The surface covered by this nanobody (VHH) lay on a Rieske domain-containing protein from Candidatus Marsarchaeota group 2, where a strand-borne tryptophan neighboured loops carrying proline, histidine and aspartate. All structures and binding effects described here were computed estimates that would need experimental confirmation.

Target sequence: MLTWVRLCSLRELEDGKPKGFNVRGRDLVALRVGSMVYVCDRWCTHEQGDMGMGWVEGTVITCPDHGSQFDLAKGGKNVLGPDGEPAGSVADLHVFDVRVEGAEVNVDI

Starting binder: QVQLVETGGGLVQPGGSLRLSCTASGFTVRDKSMTWYRQAPGKQRELVAVIFKDSGFTNYTDSVRGRFTISRDNTKNMVYLQMNSLKPEDTAVYYCNVYGSDSWGQGTQVTVSS

Co-folded model of the target and the binder:
């Protein structure tokens, strides 16, 4: 059984700027892109770089440590590995189901 | 305590070149991913280039790729931005920083006149 949990108000998310959250002991990052909200695990699948400090271009977030890139609109698919290694060099970043209801962002963790 | 001092800005003609320097103290530049950002008047600060910690892998925003080169000298604890084929659109205050930091120095002004 999946459990919907309130993550934040939509007003807490600046467009294009990732923000870290801890919900029920799980470290998450939320990213708002226009009308869409994406939620993923906070820690990079390579060596646990902080994706909340990541650089964002569109729906692609780049880990600040070694440059692994994940496309949040494509289920967190690894699209560039660390240090320029090919796509798929590390595991995909886990992306959660999100519902925006009114001004509230909910996540299914 | 971490300190970053940017130098090397100035006035240059379109098509010209400039080399920016960033002197770091309080940490070893190899151990951090280091960035150059820029901020034009009335615009938000934007990432220009990054040199990633350890390996020194580099990446660039599309508007500067092929014209700008970020590098570092680990023995001098310095980061550089070589800027070639400069355009008026490159006019901005340039900032060196640790990737993800919200603490900004004074920056160095680059003005490309046309």
């Amino acid at each position: 059984m999946l459990t919907w949990v309130r993550l934040c108000s939509l007003r807490e998310l600046e467009d294009g700027k990732p923000k870290g959250f801890n919900v029920r002991g799980r470290d998450l990052v939320a990213l708002r892109v226009g009308s869409m909200v994406y939620v993923c695990d906070r820690w990079c699948t390579h060596e646990q770089g902080d994706m909340g400090m990541g650089w964002v271009e569109g729906t692609v977030i780049t880990c600040p440590d070694h440059g692994s890139q994940f496309d949040l609109a494509k289920g967190g698919k690894n699209v560039l590995g660390p240090d320029g290694e090919p796509a798929g060099s590390v595991a995909d970043l886990h992306v959660f189901d999100v519902r925006v209801e009114g001004a509230e962002v909910n996540v299914d963790i | 305590q971490v300190q970053l001092v940017e130098t090397g800005g100035g006035l240059v003609q379109p098509g010209g070149s400039l080399r920016l320097s960033c002197t770091a103290s309080g940490f070893t530049v190899r151990d951090k991913s280091m960035t150059w950002y820029r901020q034009a008047p009335g615009k938000q600060r934007e990432l220009v280039a990054v040199i990633f910690k350890d390996s020194g892998f580099t990446n660039y925003t599309d508007s500067v790729r092929g014209r700008f080169t970020i590098s570092r000298d680990n023995t001098k604890n310095m980061v550089y931005l070589q800027m070639n084929s400069l355009k008026p659109e490159d006019t901005a205050v340039y900032y060196c920083n640790v990737y993800g930091s919200d603490s900004w120095g004074q920056g160095t002004q680059v003005t490309v006149s046309s």

Numbering ran sequentially along each chain, without an antibody scheme. Initially, the binder's CDR2 lay against the target's Pro64–Gly67 and Asp83–Gly84 loops, while binder Leu47, Val50 and Tyr99 met target Trp55. Each variant was made from, and compared with, the best design so far, called the incumbent.

## Variant 1: positions 52 and 53

The p.Phe52Thr/p.Lys53Arg variant merited a look because it was predicted to impair binding severely. In CDR2, Phe52 had rested on target Pro64, His66 and Gly67, and Lys53 had formed a salt bridge with target Asp65. No reliable pose emerged. Arginine kept the charge while threonine removed considerable nonpolar surface, but their effects could not be separated.

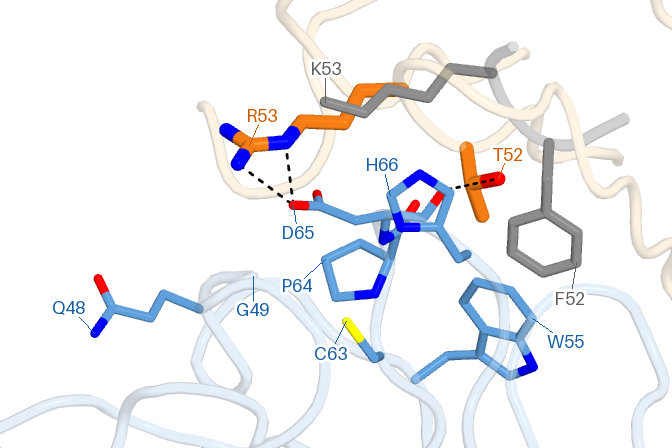
Binder p.Phe52Thr/p.Lys53Arg near target Trp55, Pro64, Asp65 and His66, with old side chains gray, new ones orange and target residues blue. Each close-up shows one of several predicted models, with close polar atoms joined by dashes; some don't hold up in repeat predictions, and the text doesn't count them.

## Variant 2: positions 53 and 55

The p.Lys53Thr/p.Ser55Thr substitutions reduced predicted affinity. Thr53 lacked the charge to pair with target Asp65, and Thr55 added a methyl branch where serine had hydrogen-bonded to target Asp83. Either might have mattered, and the complex could not be modelled with confidence.

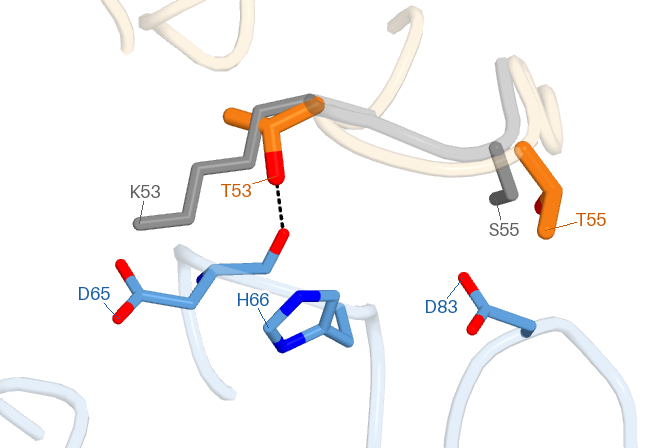
Binder p.Lys53Thr/p.Ser55Thr beside target Asp65, His66 and Asp83.

## Variant 3: position 52

The computed effect of p.Phe52Ile on binding, judged against the incumbent, was a large reduction. No dependable pose was found. Isoleucine remained hydrophobic, but in this background its smaller, branched shape perhaps could not replace the ring against the target's Pro64–Gly67 loop.

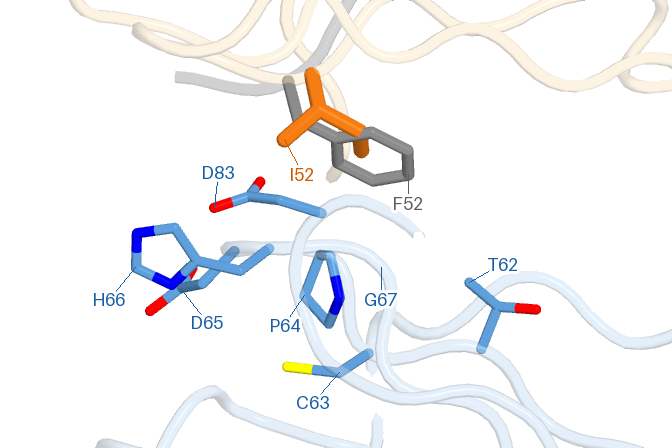
Binder p.Phe52Ile with target Pro64, His66 and Gly67.

## Variant 4: position 52

In the p.Phe52Asn variant, predicted recognition of the target was much poorer. The binder could not be placed reliably. A short polar amide was probably ill suited to covering target Pro64 and Gly67.

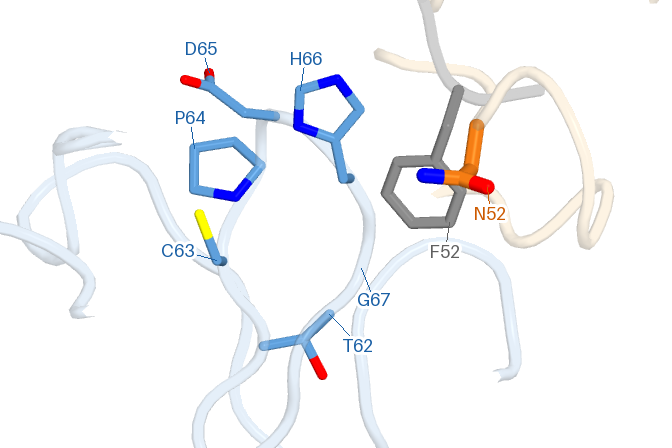
Binder p.Phe52Asn next to target Thr62 through Gly67.

## Variant 5: positions 33 and 50

Following p.Ser33Ala/p.Val50Thr, modelled affinity fell sharply. Ser33 in CDR1 had hydrogen-bonded to the backbone of target Pro64 and Asp65, and Val50 in CDR2 had touched target Trp55. The pair removed a hydroxyl from a polar contact and put one into a nonpolar contact. With no trustworthy pose, neither could be singled out.

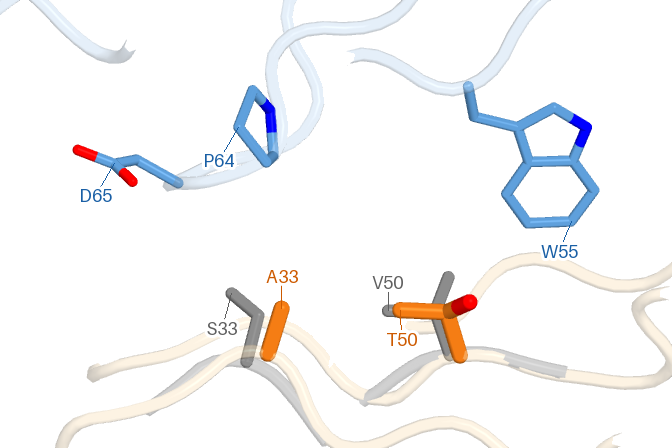
Binder p.Ser33Ala/p.Val50Thr with target Trp55, Pro64 and Asp65.

## Variant 6: position 52

The p.Phe52Gln variant was predicted to bind far more weakly than the incumbent. Glutamine offered more reach than asparagine but likewise gave no credible pose, suggesting that length did not compensate for polarity against this target loop.

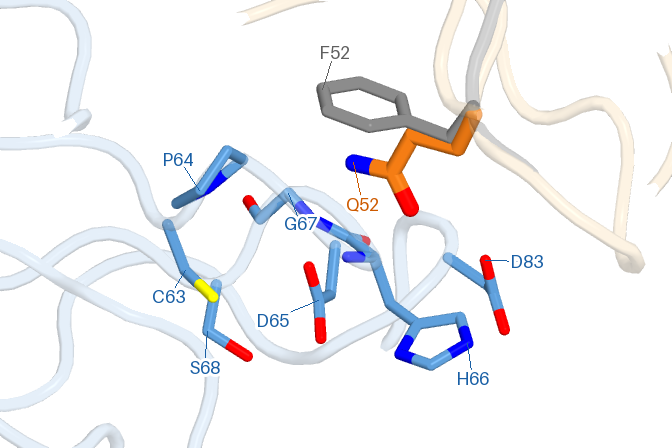
Binder p.Phe52Gln, laid onto the earlier design's pose, near target Pro64, His66 and Gly67.

## Variant 7: position 52

The p.Phe52Asp substitution was of interest because it greatly impaired computed binding. The binder's position was left uncertain. A carboxylate would be costly to bury and might also have been repelled by target Asp65 and Asp83.

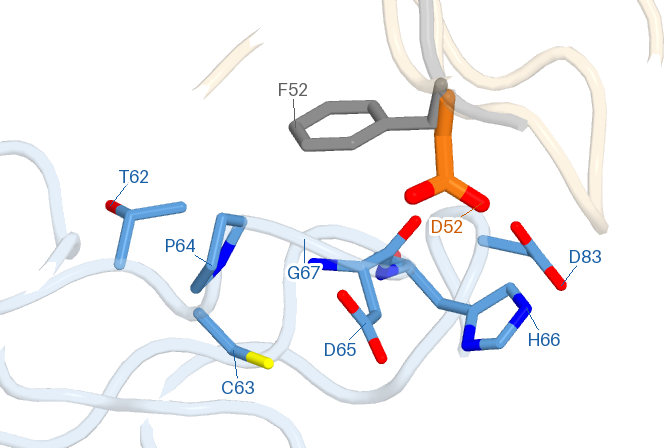
Binder p.Phe52Asp, superimposed on the earlier design's pose, near target Asp65, His66 and Asp83.

## Variant 8: position 99

The p.Tyr99Phe substitution was roughly neutral with respect to predicted affinity. Tyr99 in CDR3 had contacted target Trp55 and Pro64 and hydrogen-bonded to the Trp55 backbone. Phenylalanine lost that bond, kept both packing partners and added target Gly54, so the hydroxyl appeared dispensable. The starting design remained the incumbent.

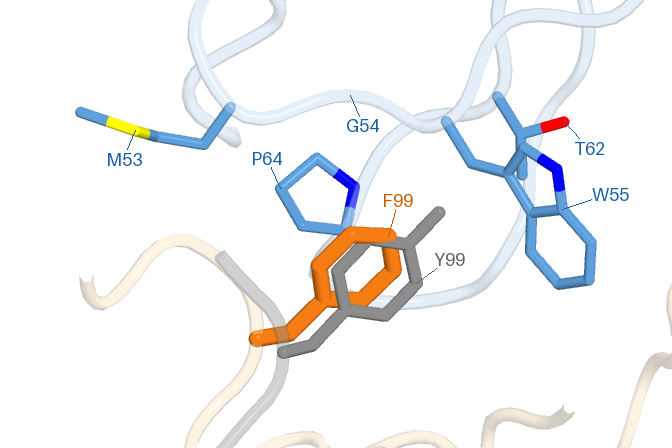
Binder p.Tyr99Phe against target Gly54, Trp55 and Pro64.

## Variant 9: position 57

The modelled effect of p.Phe57Arg on binding was a steep decline. Phe57 in CDR2 had lain on target Asp83 and Gly84. Although complementary in charge to the aspartate, arginine yielded no convincing pose, hinting that this loop favored a flat ring over a flexible cation.

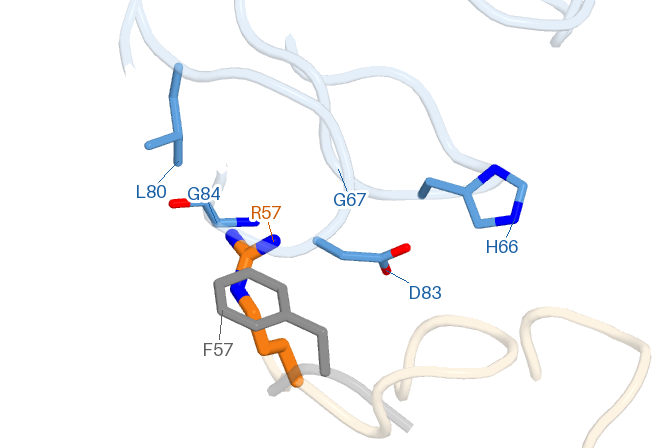
Binder p.Phe57Arg near target Leu80, Asp83 and Gly84.

## Variant 10: position 57

In the p.Phe57Tyr variant, predicted recognition was essentially intact. Tyrosine covered target Asp83 and Gly84 as phenylalanine had, and its hydroxyl brought no new hydrogen bond. The substitution was not carried forward.

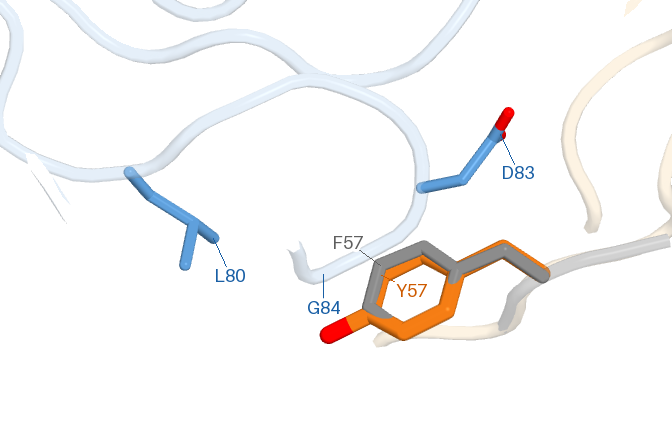
Binder p.Phe57Tyr beside target Leu80, Asp83 and Gly84.

## Variant 11: position 57

After p.Phe57Asn, computed affinity decreased greatly relative to the incumbent. No secure pose remained. Since only the aromatic residues had sufficed here, a broad ring lying over the exposed backbone of target Gly84 was a plausible requirement.

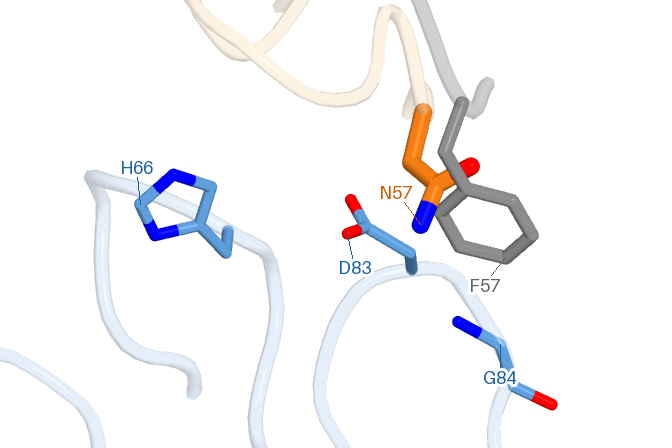
Binder p.Phe57Asn with target His66, Asp83 and Gly84.

## Variant 12: position 52

Predicted binding of the p.Phe52Gly variant was far weaker than that of the incumbent. Removing the side chain presumably left the target's Pro64–Gly67 loop uncovered and may have loosened CDR2, although the pose was too uncertain to tell.

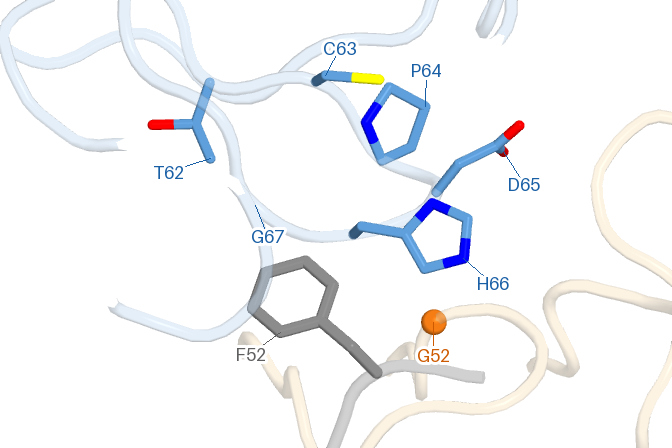
Binder p.Phe52Gly opposite target Pro64, His66 and Gly67.

## Variant 13: position 33

The p.Ser33Arg substitution deserved attention because it was predicted to damage binding badly. Serine had been close enough to bond to the backbone of target Pro64 and Asp65, so arginine was probably too bulky, despite the acidic neighbour. No reliable complex was obtained.

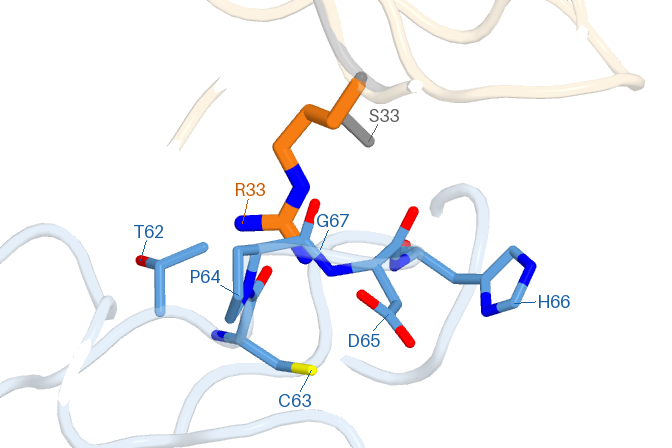
Binder p.Ser33Arg, placed on the earlier design's pose, near target Pro64, Asp65 and His66.

## Variant 14: position 99

The p.Tyr99Gln substitution enhanced predicted affinity. Glutamine gave up tyrosine's contacts with target Trp55 and Pro64 and hydrogen-bonded to target Asp65, a natural acceptor for its amide. Elsewhere, binder Thr35 came to rest on Trp55, binder Tyr37 hydrogen-bonded to it, and binder Phe52 reached target Thr62. Removing the ring may have let the binder settle differently around the tryptophan. This variant became the incumbent.

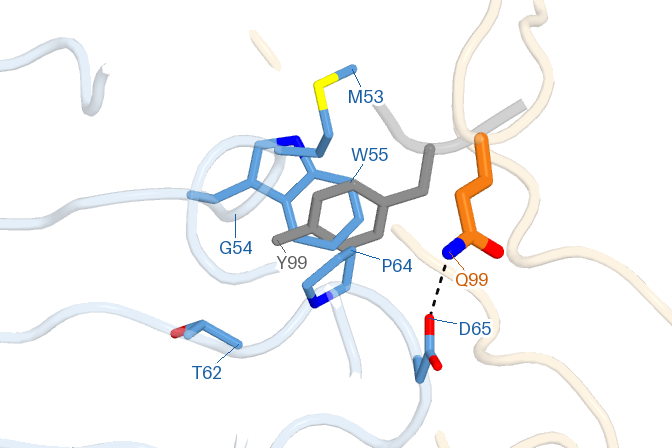
Binder p.Tyr99Gln with target Trp55, Pro64 and Asp65.

## Variant 15: positions 52 and 100

The computed effect of p.Phe52Ile/p.Gly100Val, judged against the new incumbent, was a reduction in binding. Ile52 retained target Trp55, His66 and Gly67 but lost Thr62, Pro64 and Asp65. In CDR3, Val100 only grazed target Met53, as glycine had.

Binder Ser33 and Tyr37 gained packing on Trp55, and binder Thr61 bonded to target Glu57. However, hydrogen bonds disappeared from binder Ser33 to the Asp65 backbone, Tyr37 to Trp55, and Asp54 to His66. Reduced coverage by isoleucine was a plausible cause, though a contribution from valine could not be excluded. Both substitutions were discarded.

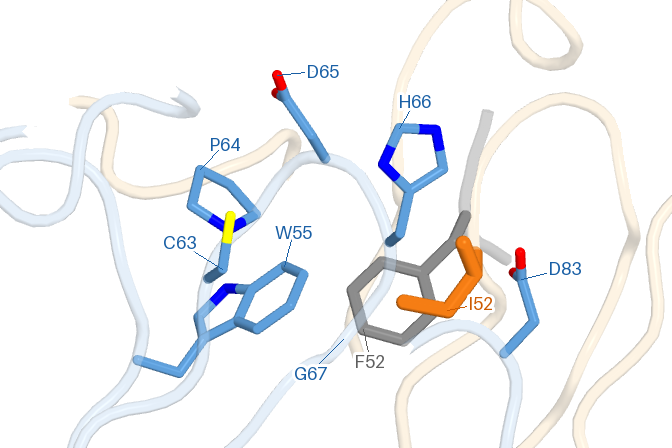
Binder p.Phe52Ile near target Trp55, Pro64, His66 and Gly67.

## Variant 16: positions 50 and 52

In the p.Val50Tyr/p.Phe52Ile variant, predicted recognition of the target was better. Ile52 again contacted only target Trp55, His66 and Gly67, and the same three hydrogen bonds were lost. Tyr50, however, kept valine's contact with Trp55, took over target Thr62 and hydrogen-bonded to target Gln69. Binder Ser33 also met Trp55, while framework Gln44 bonded to the backbone of target Asp15 and framework Leu47 touched target Glu57.

The larger residue at 50 may have compensated for the smaller one at 52, but Tyr50 was never tested alone. Both substitutions were kept.

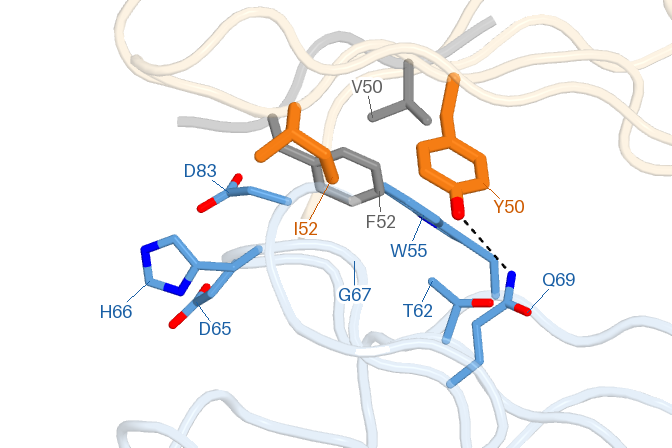
Binder p.Val50Tyr/p.Phe52Ile with target Trp55, Thr62, His66, Gly67 and Gln69.

## The resulting design

The best design overall carried p.Val50Tyr/p.Phe52Ile/p.Tyr99Gln. Its predicted binding was far better than that of the starting binder, although its interface was modelled with only moderate confidence.

Final binder: QVQLVETGGGLVQPGGSLRLSCTASGFTVRDKSMTWYRQAPGKQRELVAYIIKDSGFTNYTDSVRGRFTISRDNTKNMVYLQMNSLKPEDTAVYYCNVQGSDSWGQGTQVTVSS

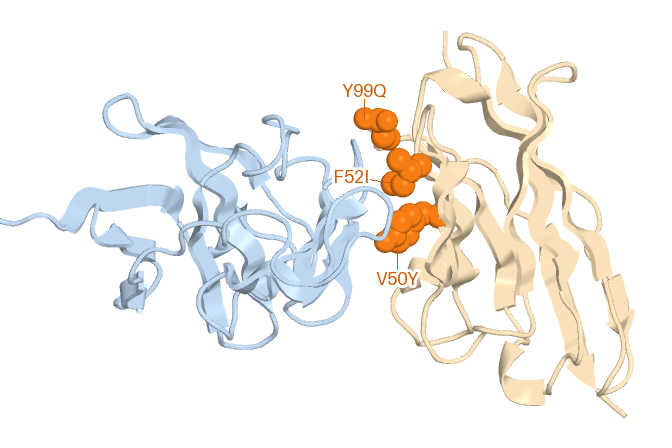
The whole final complex, with the target pale blue, the binder pale orange and side chains differing from the start shown as orange spheres.

The predictions favored a binder that surrounded target Trp55, here with Ser33, Thr35, Tyr50 and Ile52, and covered the Pro64–Gly67 loop. Binder position 52 called for a sizeable hydrophobe: phenylalanine, or isoleucine when accompanied by Tyr50 and Gln99. Position 57 suited phenylalanine or tyrosine over the target's Asp83–Gly84 loop, and position 99 did best with an amide directed at target Asp65.

Polar contacts completed the modelled interface, though most were not tested individually. Binder Ser33 bonded to the target's Pro64 backbone, and binder Lys53, Ser55, Thr61 and Asp102 paired with target Asp65, Asp83, Glu57 and Lys17, respectively.

The predictions disfavored glycine or polar residues at binder position 52, asparagine at 57, and arginine at 33 or 57, where a nearby target aspartate was not enough to justify a positive charge.